# Reshaping an antibody interface on an alphaproteobacterial regulatory protein

The target is a regulatory protein from Alphaproteobacteria: MKSFLRICTALAVFAFPSMGWTDVNLLMAEEPGCSWCARWNAEVGDAYHLTDEGRTAPLQRFDLHDGPPDGVTLKSGIYFTPTFVLVKDGVELSRIEGYPGEDFFWGFLARMLENAGLPAGEPTQDNG

The starting antibody Fv, with each chain numbered sequentially, is: VH: QVQLVQSGAEVKKPGSSVKVSCKASGGTLNNYFVHWVRQAPGQGLEWMGGIVILIGISDYNQRFKGRVTITADESTSTAYMELSSLRSEDTAVYYCARDGNPHTPINALAYWGQGTLVTVSS VL: DIVMTQTPLSLSVTPGQPASISCRSSQSLLYQIGLYALHWYLQKPGQSPQLLIYFASNRASGVPDRFSGSGSGTDFTLKISRVEAEDVGVYYCMQTLELQLTFGQGTKLEIK

Folding the sequences together gives this model.
């Protein structure tokens, strides 16, 4: 009798999804045959999860034609692939439409996170 | 609604440098691509380079071989273009232009400054 | 660099008649299916360039519907269905597929 209760209790405890401990994501809209998506994957995407930015805003990919993940509210439609959308609790904060190249991508993302009160990794460069 | 306002016309001697400023009236340039485009008398448009003020990252037309330097001041929302080692063929109107949407690299140049005439003569 | 070639370089049109300007790129301007990074500008005498058409076929705000853009791949066309006196100036195509932005040579439109 004690063994069955422990098993049932343990299974019930572990059934909850872990969505609650990540409330910030970087969404990536992509589609088959997207050459600029492939370029981003090669230049940034393979190592994204290893960066401070990637840990602050984990990547979630979605196919443009399937629409965004359930529970996401976008400010507007997505017309470019790739498009990157910074979301918090499923609500869009800001976006990068298209891939501007590696240096510009990191620059924009760092400022998007800073403006959202979520600074990660590199400090803002002075430009004088 | 947004207007780009550039610094005034300049007359320069060969071998000197010129620095032109570009600032938004009724908005900001900080989070947009700001481009510099020139037009020699009776000639077409030639892209010189661009910058995103917010992040301080720039790119250049390779044909200038490092003679052009594009910088910005985020606190004043101002972009600058400096052209060095001036020659007579650098006589042109210099435009700044902003793209239409922030964070979108393939956008058209939707807003243009009034242009700055730079005359290079001895 | 992507080379942009316009034809004709000069065009003289009787008011009320149509005009057509061609722009050809040295490589495809396809960004993604249905989206070409090709734009058209008008520079009126003594003025800065102004955007007419973006992404090959979309009219910019305030641009009359007598202006239309079309094309794909490497071949693009700007059409004016009925030329008016205010349409005089120089027309430029420009590509944004690469950050090394390039313009066509310009097409000067005059009223005959």
């Amino acid at each position: 009798m004690k063994s069955f209760l422990r098993i049932c209790t343990a299974l019930a405890v572990f059934a909850f999804p872990s969505m609650g401990w990540t409330d910030v994501n970087l969404l990536m809209a992509e589609e088959p045959g997207c050459s600029w998506c492939a370029r981003w994957n090669a230049e940034v995407g393979d190592a994204y999860h290893l960066t401070d930015e990637g840990r602050t805003a984990p990547l979630q990919r979605f196919d443009l034609h399937d629409g965004p993940p359930d529970g996401v509210t976008l400010k507007s439609g997505i017309y470019f692939t790739p498009t990157f959308v910074l979301v918090k609790d499923g609500v869009e904060l800001s976006r990068i439409e298209g891939y501007p190249g590696e240096d510009f991508f990191w620059g924009f993302l760092a400022r998007m996170l800073e403006n959202a009160g979520l600074p990660a990794g590199e400090p803002t460069q002075d430009n004088g | 609604q947004v207007q780009l306002v550039q610094s005034g016309a300049e007359v320069k001697k060969p071998g000197s440098s010129v620095k032109v400023s570009c600032k938004a009236s009724g908005g900001t340039l900080n989070n947009y691509f700001v481009h510099w485009v020139r037009q020699a008398p009776g000639q077409g448009l030639e892209w010189m380079g661009g910058i995103v003020i917010l992040i301080g990252i720039s790119d250049y037309n390779q044909r200038f071989k490092g003679r052009v330097t594009i910088t910005a001041d985020e606190s004043t929302s101002t972009a600058y273009m400096e052209l060095s080692s001036l020659r007579s063929e650098d006589t042109a109107v210099y435009y700044c232009a902003r793209d239409g949407n922030p964070h979108t690299p393939i956008n058209a140049l939707a807003y243009w400054g009034q242009g700055t005439l730079v005359t290079v003569s001895s | 660099d992507i080379v942009m070639t316009q034809t004709p370089l000069s065009l003289s049109v009787t008011p009320g008649q149509p005009a057509s300007i061609s722009c050809r790129s040295s490589q495809s301007l396809l960004y993604q299916i249905g989206l070409y990074a090709l734009h058209w500008y008008l520079q009126k005498p003594g003025q800065s360039p102004q955007l007419l058409i973006y992404f090959a076929s979309n009219r910019a705000s305030g641009v009359p519907d007598r202006f239309s853009g079309s094309g794909s791949g490497t071949d693009f066309t700007l059409k004016i269905s009925r030329v008016e006196a205010e349409d005089v100036g120089v027309y430029y195509c420009m590509q944004t597929l690469e950050l090394q932005l390039t313009f066509g040579q310009g097409t000067k439109l005059e009223i005959k």

All structures and binding effects here are computed, and only experiments could confirm them.

## Around target F80 and F104

The first design combines heavy F33W and light Q32S. Heavy F33 rests against target F104 and F108, while light Q32 touches target F80 and hydrogen-bonds to Y79 and T81. The pair is predicted to weaken binding greatly, so the start remains the working design. No reliable pose emerges to show why.

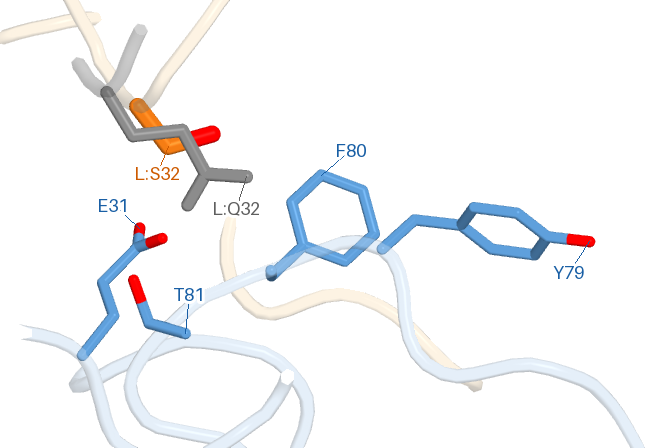
Light Q32S overlaid on the earlier pose, with the old side chain gray, the new one orange and target E31, Y79, F80 and T81 blue. Only one of the repeated predictions is pictured each time, with dashes for its possible hydrogen bonds; the text follows the consensus of the predictions, so the two can differ.

Heavy H103Y and P105Q replace a histidine that grazes target E97 and a proline lying against target G98 and P100. The modelled interface improves, and both mutations are kept. Heavy Y103 pairs its backbone with that of target E97 and reaches F108 and M112, while heavy Q105 retains target P100. The larger ring plausibly covers more of the helix's nonpolar face.

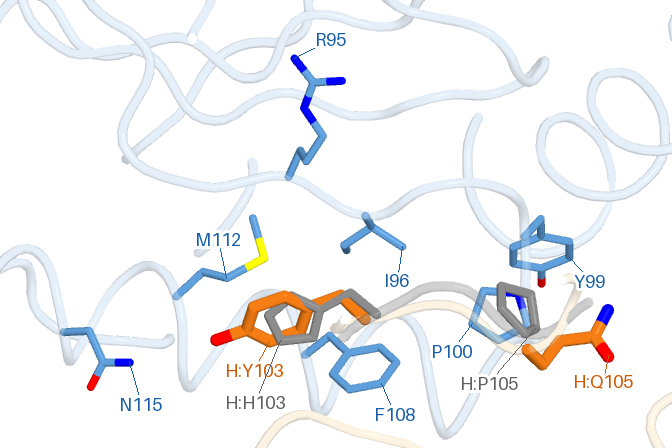
Heavy H103Y and P105Q near target P100, F108 and M112.

Next come heavy S58A, where serine brushes target F104, and light Y31F and Q32S. Both light residues touch target F80 and hydrogen-bond to T81; light Y31 also meets target W36. This design is predicted to bind more weakly and is dropped. Heavy A58 makes no lasting contact, light F31 keeps only target F80, and light S32 bonds to target E31 instead. Losing the bonds to the target loop's backbone may be the cost.

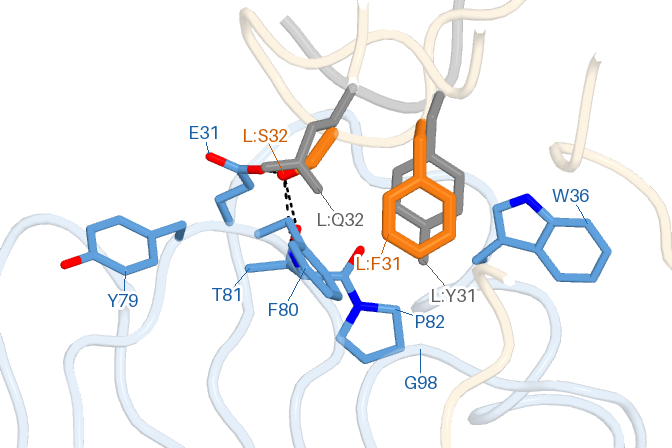
Light Q32S and Y31F near target E31, W36, F80 and T81.

## Target W36 and the helix bearing F108

Light I33P alters a residue with no stable contact, and light L97Y one that only skims target W36. Together they are predicted to strengthen binding and join the working design. Light P33 now meets target E31, and light Y97 lies against target W36, where aromatic packing probably helps. Light Y31 also switches its hydrogen bond from the backbone of target T81 to that of Y99.

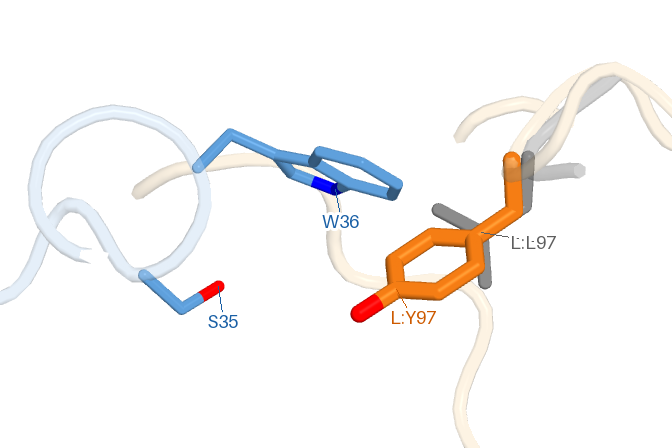
Light L97Y beside target S35 and W36.

Heavy F33V shrinks the side chain touching target P100, F104 and F108, and heavy Q105R lengthens one at the fringe of target E97, Y99 and P100. The modelled interface deteriorates sharply, so neither stays. Heavy R105 contacts target P100, but heavy V33 reaches only target F104, suggesting that valine leaves a hydrophobic gap.

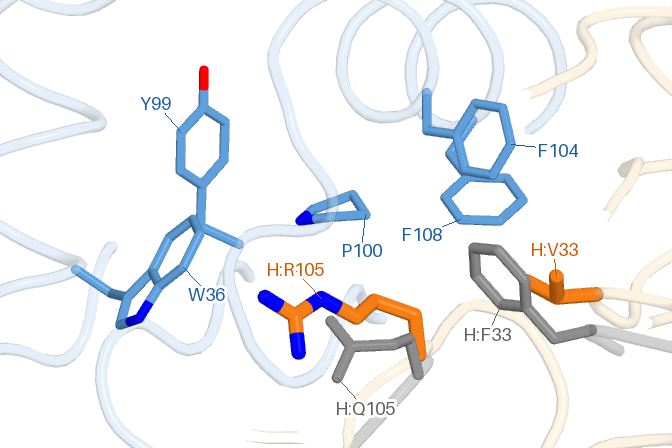
Heavy F33V and Q105R near target P100, F104 and F108.

Heavy F33Y, I55W and T104Y all add bulk. Heavy F33 and I55 share target F104 and F108, with I55 also against target G107 and R111; heavy T104 bonds to the backbone of target E97. The result is expected to be a far weaker binder and is discarded. Crowding is possible, but there is no dependable pose to check.

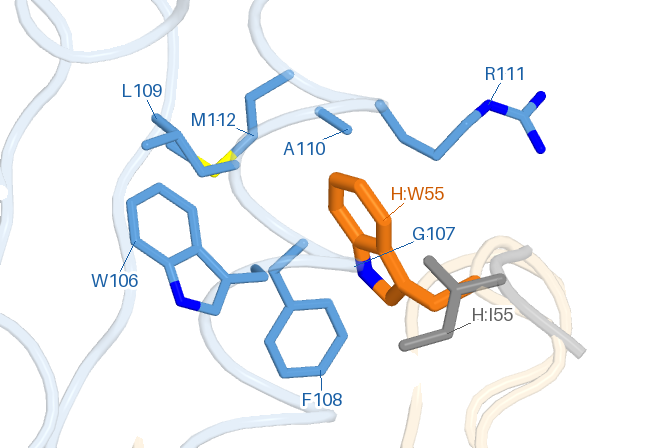
Heavy I55W overlaid on the earlier pose near target G107, F108 and R111.

## Light CDR1 and the target's loops

Light Q32S returns with light L35K and A56V. Light Q32 bonds to the backbones of target Y79 and T81, light L35 touches target F80, and light A56 has no regular partner. The combination is predicted to be advantageous and is carried forward. Light S32 holds target T81 and light K35 takes over the bond to target Y79, while light V56 stays uninvolved. Lysine may supply the reach that serine lacks. Elsewhere, heavy N101 gains a hydrogen bond to target E97.

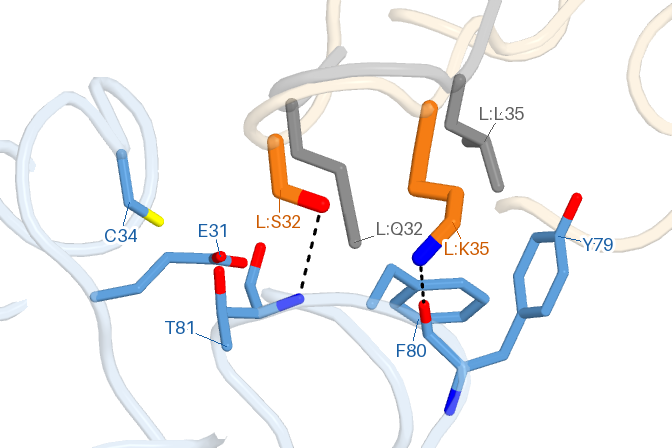
Light Q32S and L35K beside target Y79, F80 and T81.

Light L30E changes a residue without persistent contacts, while light Y31F removes the hydroxyl from one that touches target W36 and G98 and bonds to the Y99 backbone. Predicted binding weakens, and the working design stands. Light E30 gains a backbone bond to target S35, and light F31 contacts target W36 and F80, but these apparently cannot replace the Y99 bond.

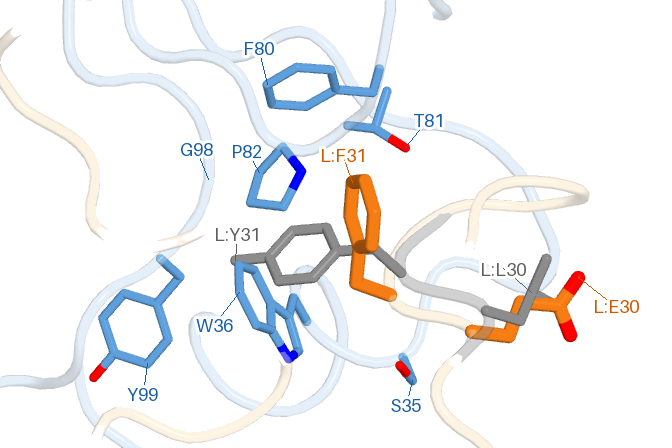
Light Y31F and L30E near target S35, W36, F80 and Y99.

Another design joins light Y31F to heavy I106P and N107F, where the old heavy residues rest on target F80 and graze target E97, respectively. It is expected to be a weaker binder and is set aside. Neither new heavy residue holds a contact. Light F31 gains backbone bonds to target S35 and W36 but lacks the one to Y99. The tyrosine hydroxyl seems valuable, although no design isolates it.

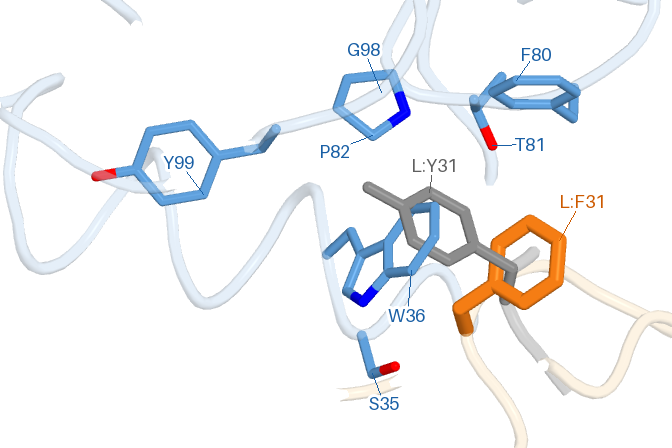
Light Y31F among target S35, W36, F80 and Y99.

## Around target R111 and F108

Heavy N31D and I53P alter residues with no settled contact, and heavy L54S replaces one that touches target R111 and makes a backbone hydrogen bond to it. This design is predicted to bind more tightly and becomes the working design. Heavy D31 forms a salt bridge with target R111, heavy S54 keeps the contact without the bond, and heavy P53 remains unengaged. Charge pairing is a likely contributor, along with new packing of heavy I55 and Y103 against that arginine.

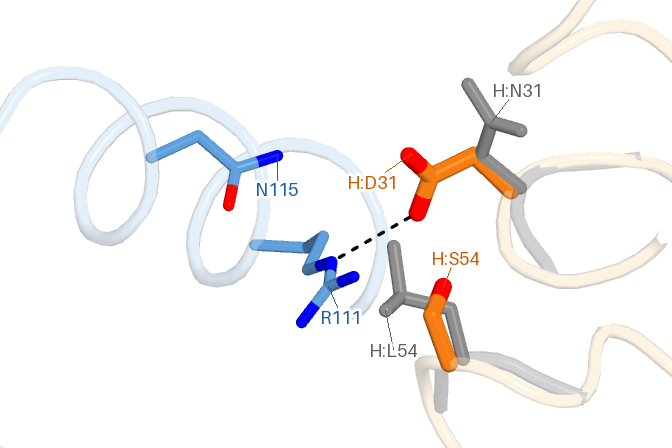
Heavy L54S and N31D beside target R111 and N115.

Heavy F33K and V52L change two residues seated on target F104 and F108, while heavy P102W replaces one just reaching target R95. The set is predicted to be severely damaging and is rejected. Heavy L52 keeps both contacts and heavy W102 finds target F108 and M112, but heavy K33 loses target F108. Burying a charge beside these rings is probably costly.

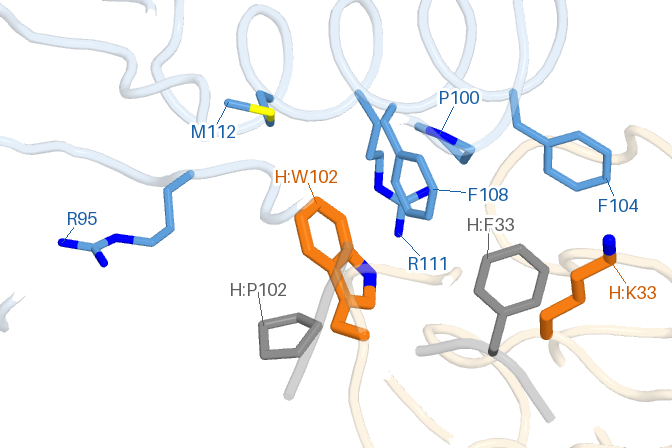
Heavy P102W and F33K near target F104, F108 and M112.

## Target W36, F80 and the strand bearing E97

Light S32R and Y97R put arginines in place of the serine bonded to target T81 and the tyrosine against target W36. The modelled interface deteriorates, and both are left behind. Light R32 forms a salt bridge with target E31 and bonds to Y79 instead of T81; light R97 keeps target W36 and bonds to S35. These gains may not repay the loss of an aromatic ring and of hydrogen bonds from heavy N101 and Y103.

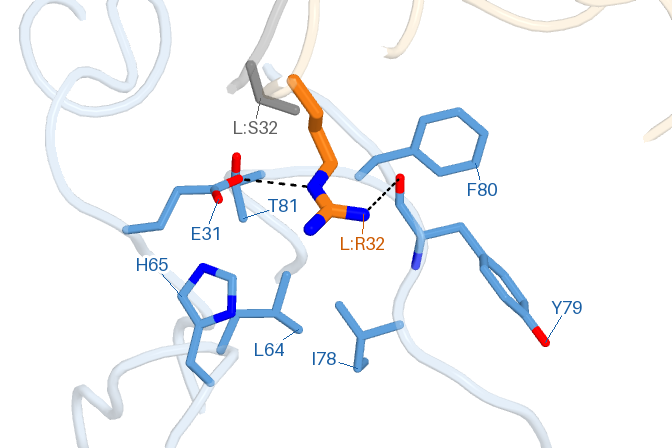
Light S32R near target E31, Y79, F80 and T81.

Heavy S54I, Y103I and I106P come next. The serine touches target R111 and the isoleucine target F80; the tyrosine spans target I96, F108, R111 and M112 and bonds to E97 and N115. Binding is predicted to weaken greatly, so none is adopted. Heavy I54 gains a backbone bond to target R111, but heavy I103 keeps only target F108, heavy P106 leaves target F80, and the heavy D31 salt bridge disappears. These losses probably add up.

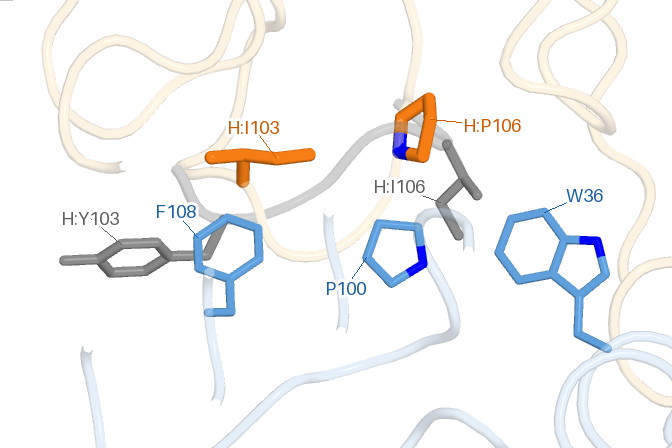
Heavy Y103I and I106P near target W36, P100 and F108, with the old binder overlaid on the new pose.

Heavy I106M and light K35M alter two neighbours of target F80, the lysine also bonding to the backbone of target Y79. They are predicted to be tolerated, with little change, and are not kept. Both methionines preserve the packing, which suggests that the lost Y79 bond is dispensable here.

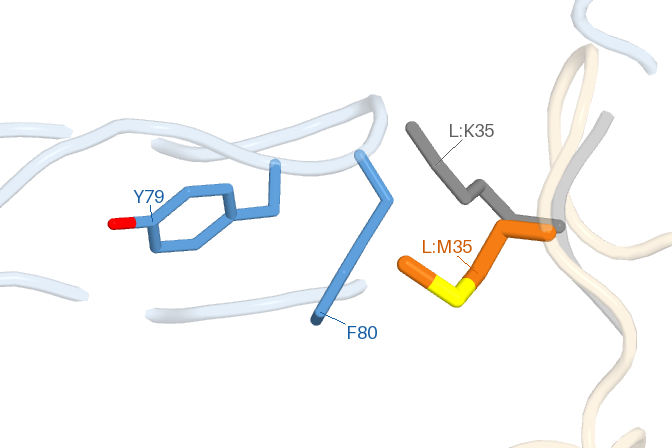
Light K35M beside target Y79 and F80.

Heavy F33W and V52S change residues covering target F104 and F108, while heavy Y103D replaces the ring spanning target I96, F108 and M112. A much weaker binder is expected, and the working design is unchanged. No trustworthy pose results, though serine and aspartate would seem ill suited to this nonpolar surface.

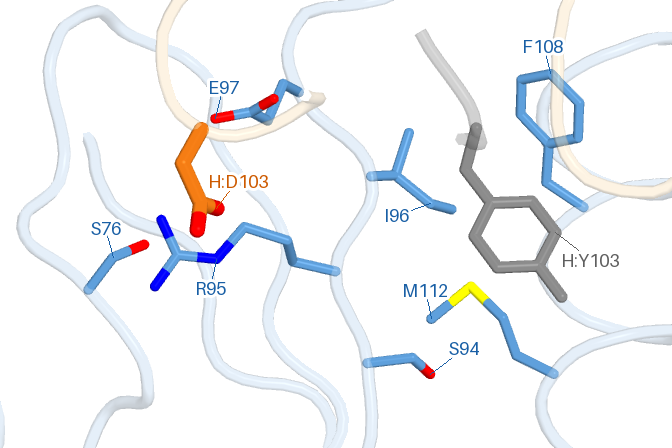
Heavy Y103D overlaid on the earlier pose near target I96, E97, F108 and M112.

Light K35R and Y97F replace the lysine against target Y79 and F80 and the tyrosine against target W36. Predicted binding stays about the same, and neither is taken up. Both new residues reproduce the old contacts, suggesting that the ring at light 97 matters more than its hydroxyl.

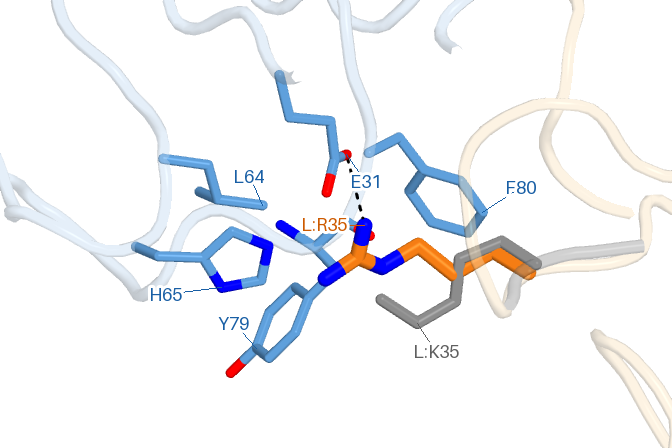
Light K35R near target E31, Y79 and F80.

## The whole interface

The best design carries heavy N31D, I53P, L54S, H103Y and P105Q with light Q32S, I33P, L35K, A56V and L97Y. Its interface is modelled with confidence, and it is predicted to bind far more tightly than the start: VH: QVQLVQSGAEVKKPGSSVKVSCKASGGTLNDYFVHWVRQAPGQGLEWMGGIVPSIGISDYNQRFKGRVTITADESTSTAYMELSSLRSEDTAVYYCARDGNPYTQINALAYWGQGTLVTVSS VL: DIVMTQTPLSLSVTPGQPASISCRSSQSLLYSPGKYALHWYLQKPGQSPQLLIYFVSNRASGVPDRFSGSGSGTDFTLKISRVEAEDVGVYYCMQTYELQLTFGQGTKLEIK

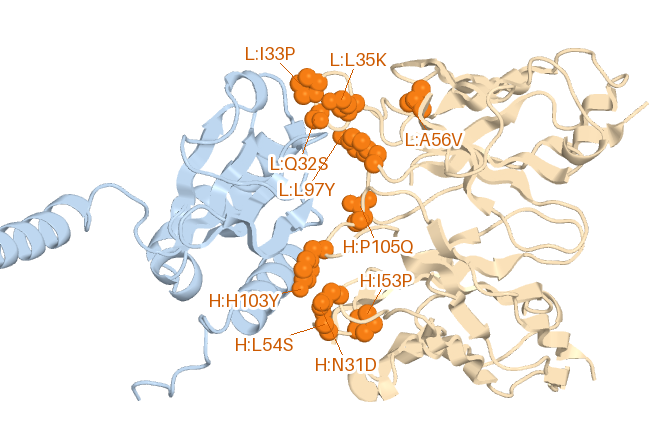
The final complex, with the target pale blue, the binder pale orange and side chains that differ from the start as orange spheres.

The predictions favor closely fitted hydrophobic cover for target F104 and F108, supplied by heavy F33, V52 and I55. They also favor tyrosine at heavy 103, linking the target's strand and helix, and acidic heavy D31 joining heavy E74 at target R111. On the light chain they favor tyrosine at 31 and serine at 32 for bonds to the target backbone, a long side chain at 35 against target Y79 and F80, and an aromatic ring at 97 against target W36.

Because mutations always come in groups, these preferences are inferences. The predictions argue most strongly against replacing heavy F33, whether with a larger, smaller or charged residue, or removing the ring of heavy Y103. They also disfavor designs that lose the light Y31 hydroxyl or put proline at heavy 106, even when new contacts appear elsewhere.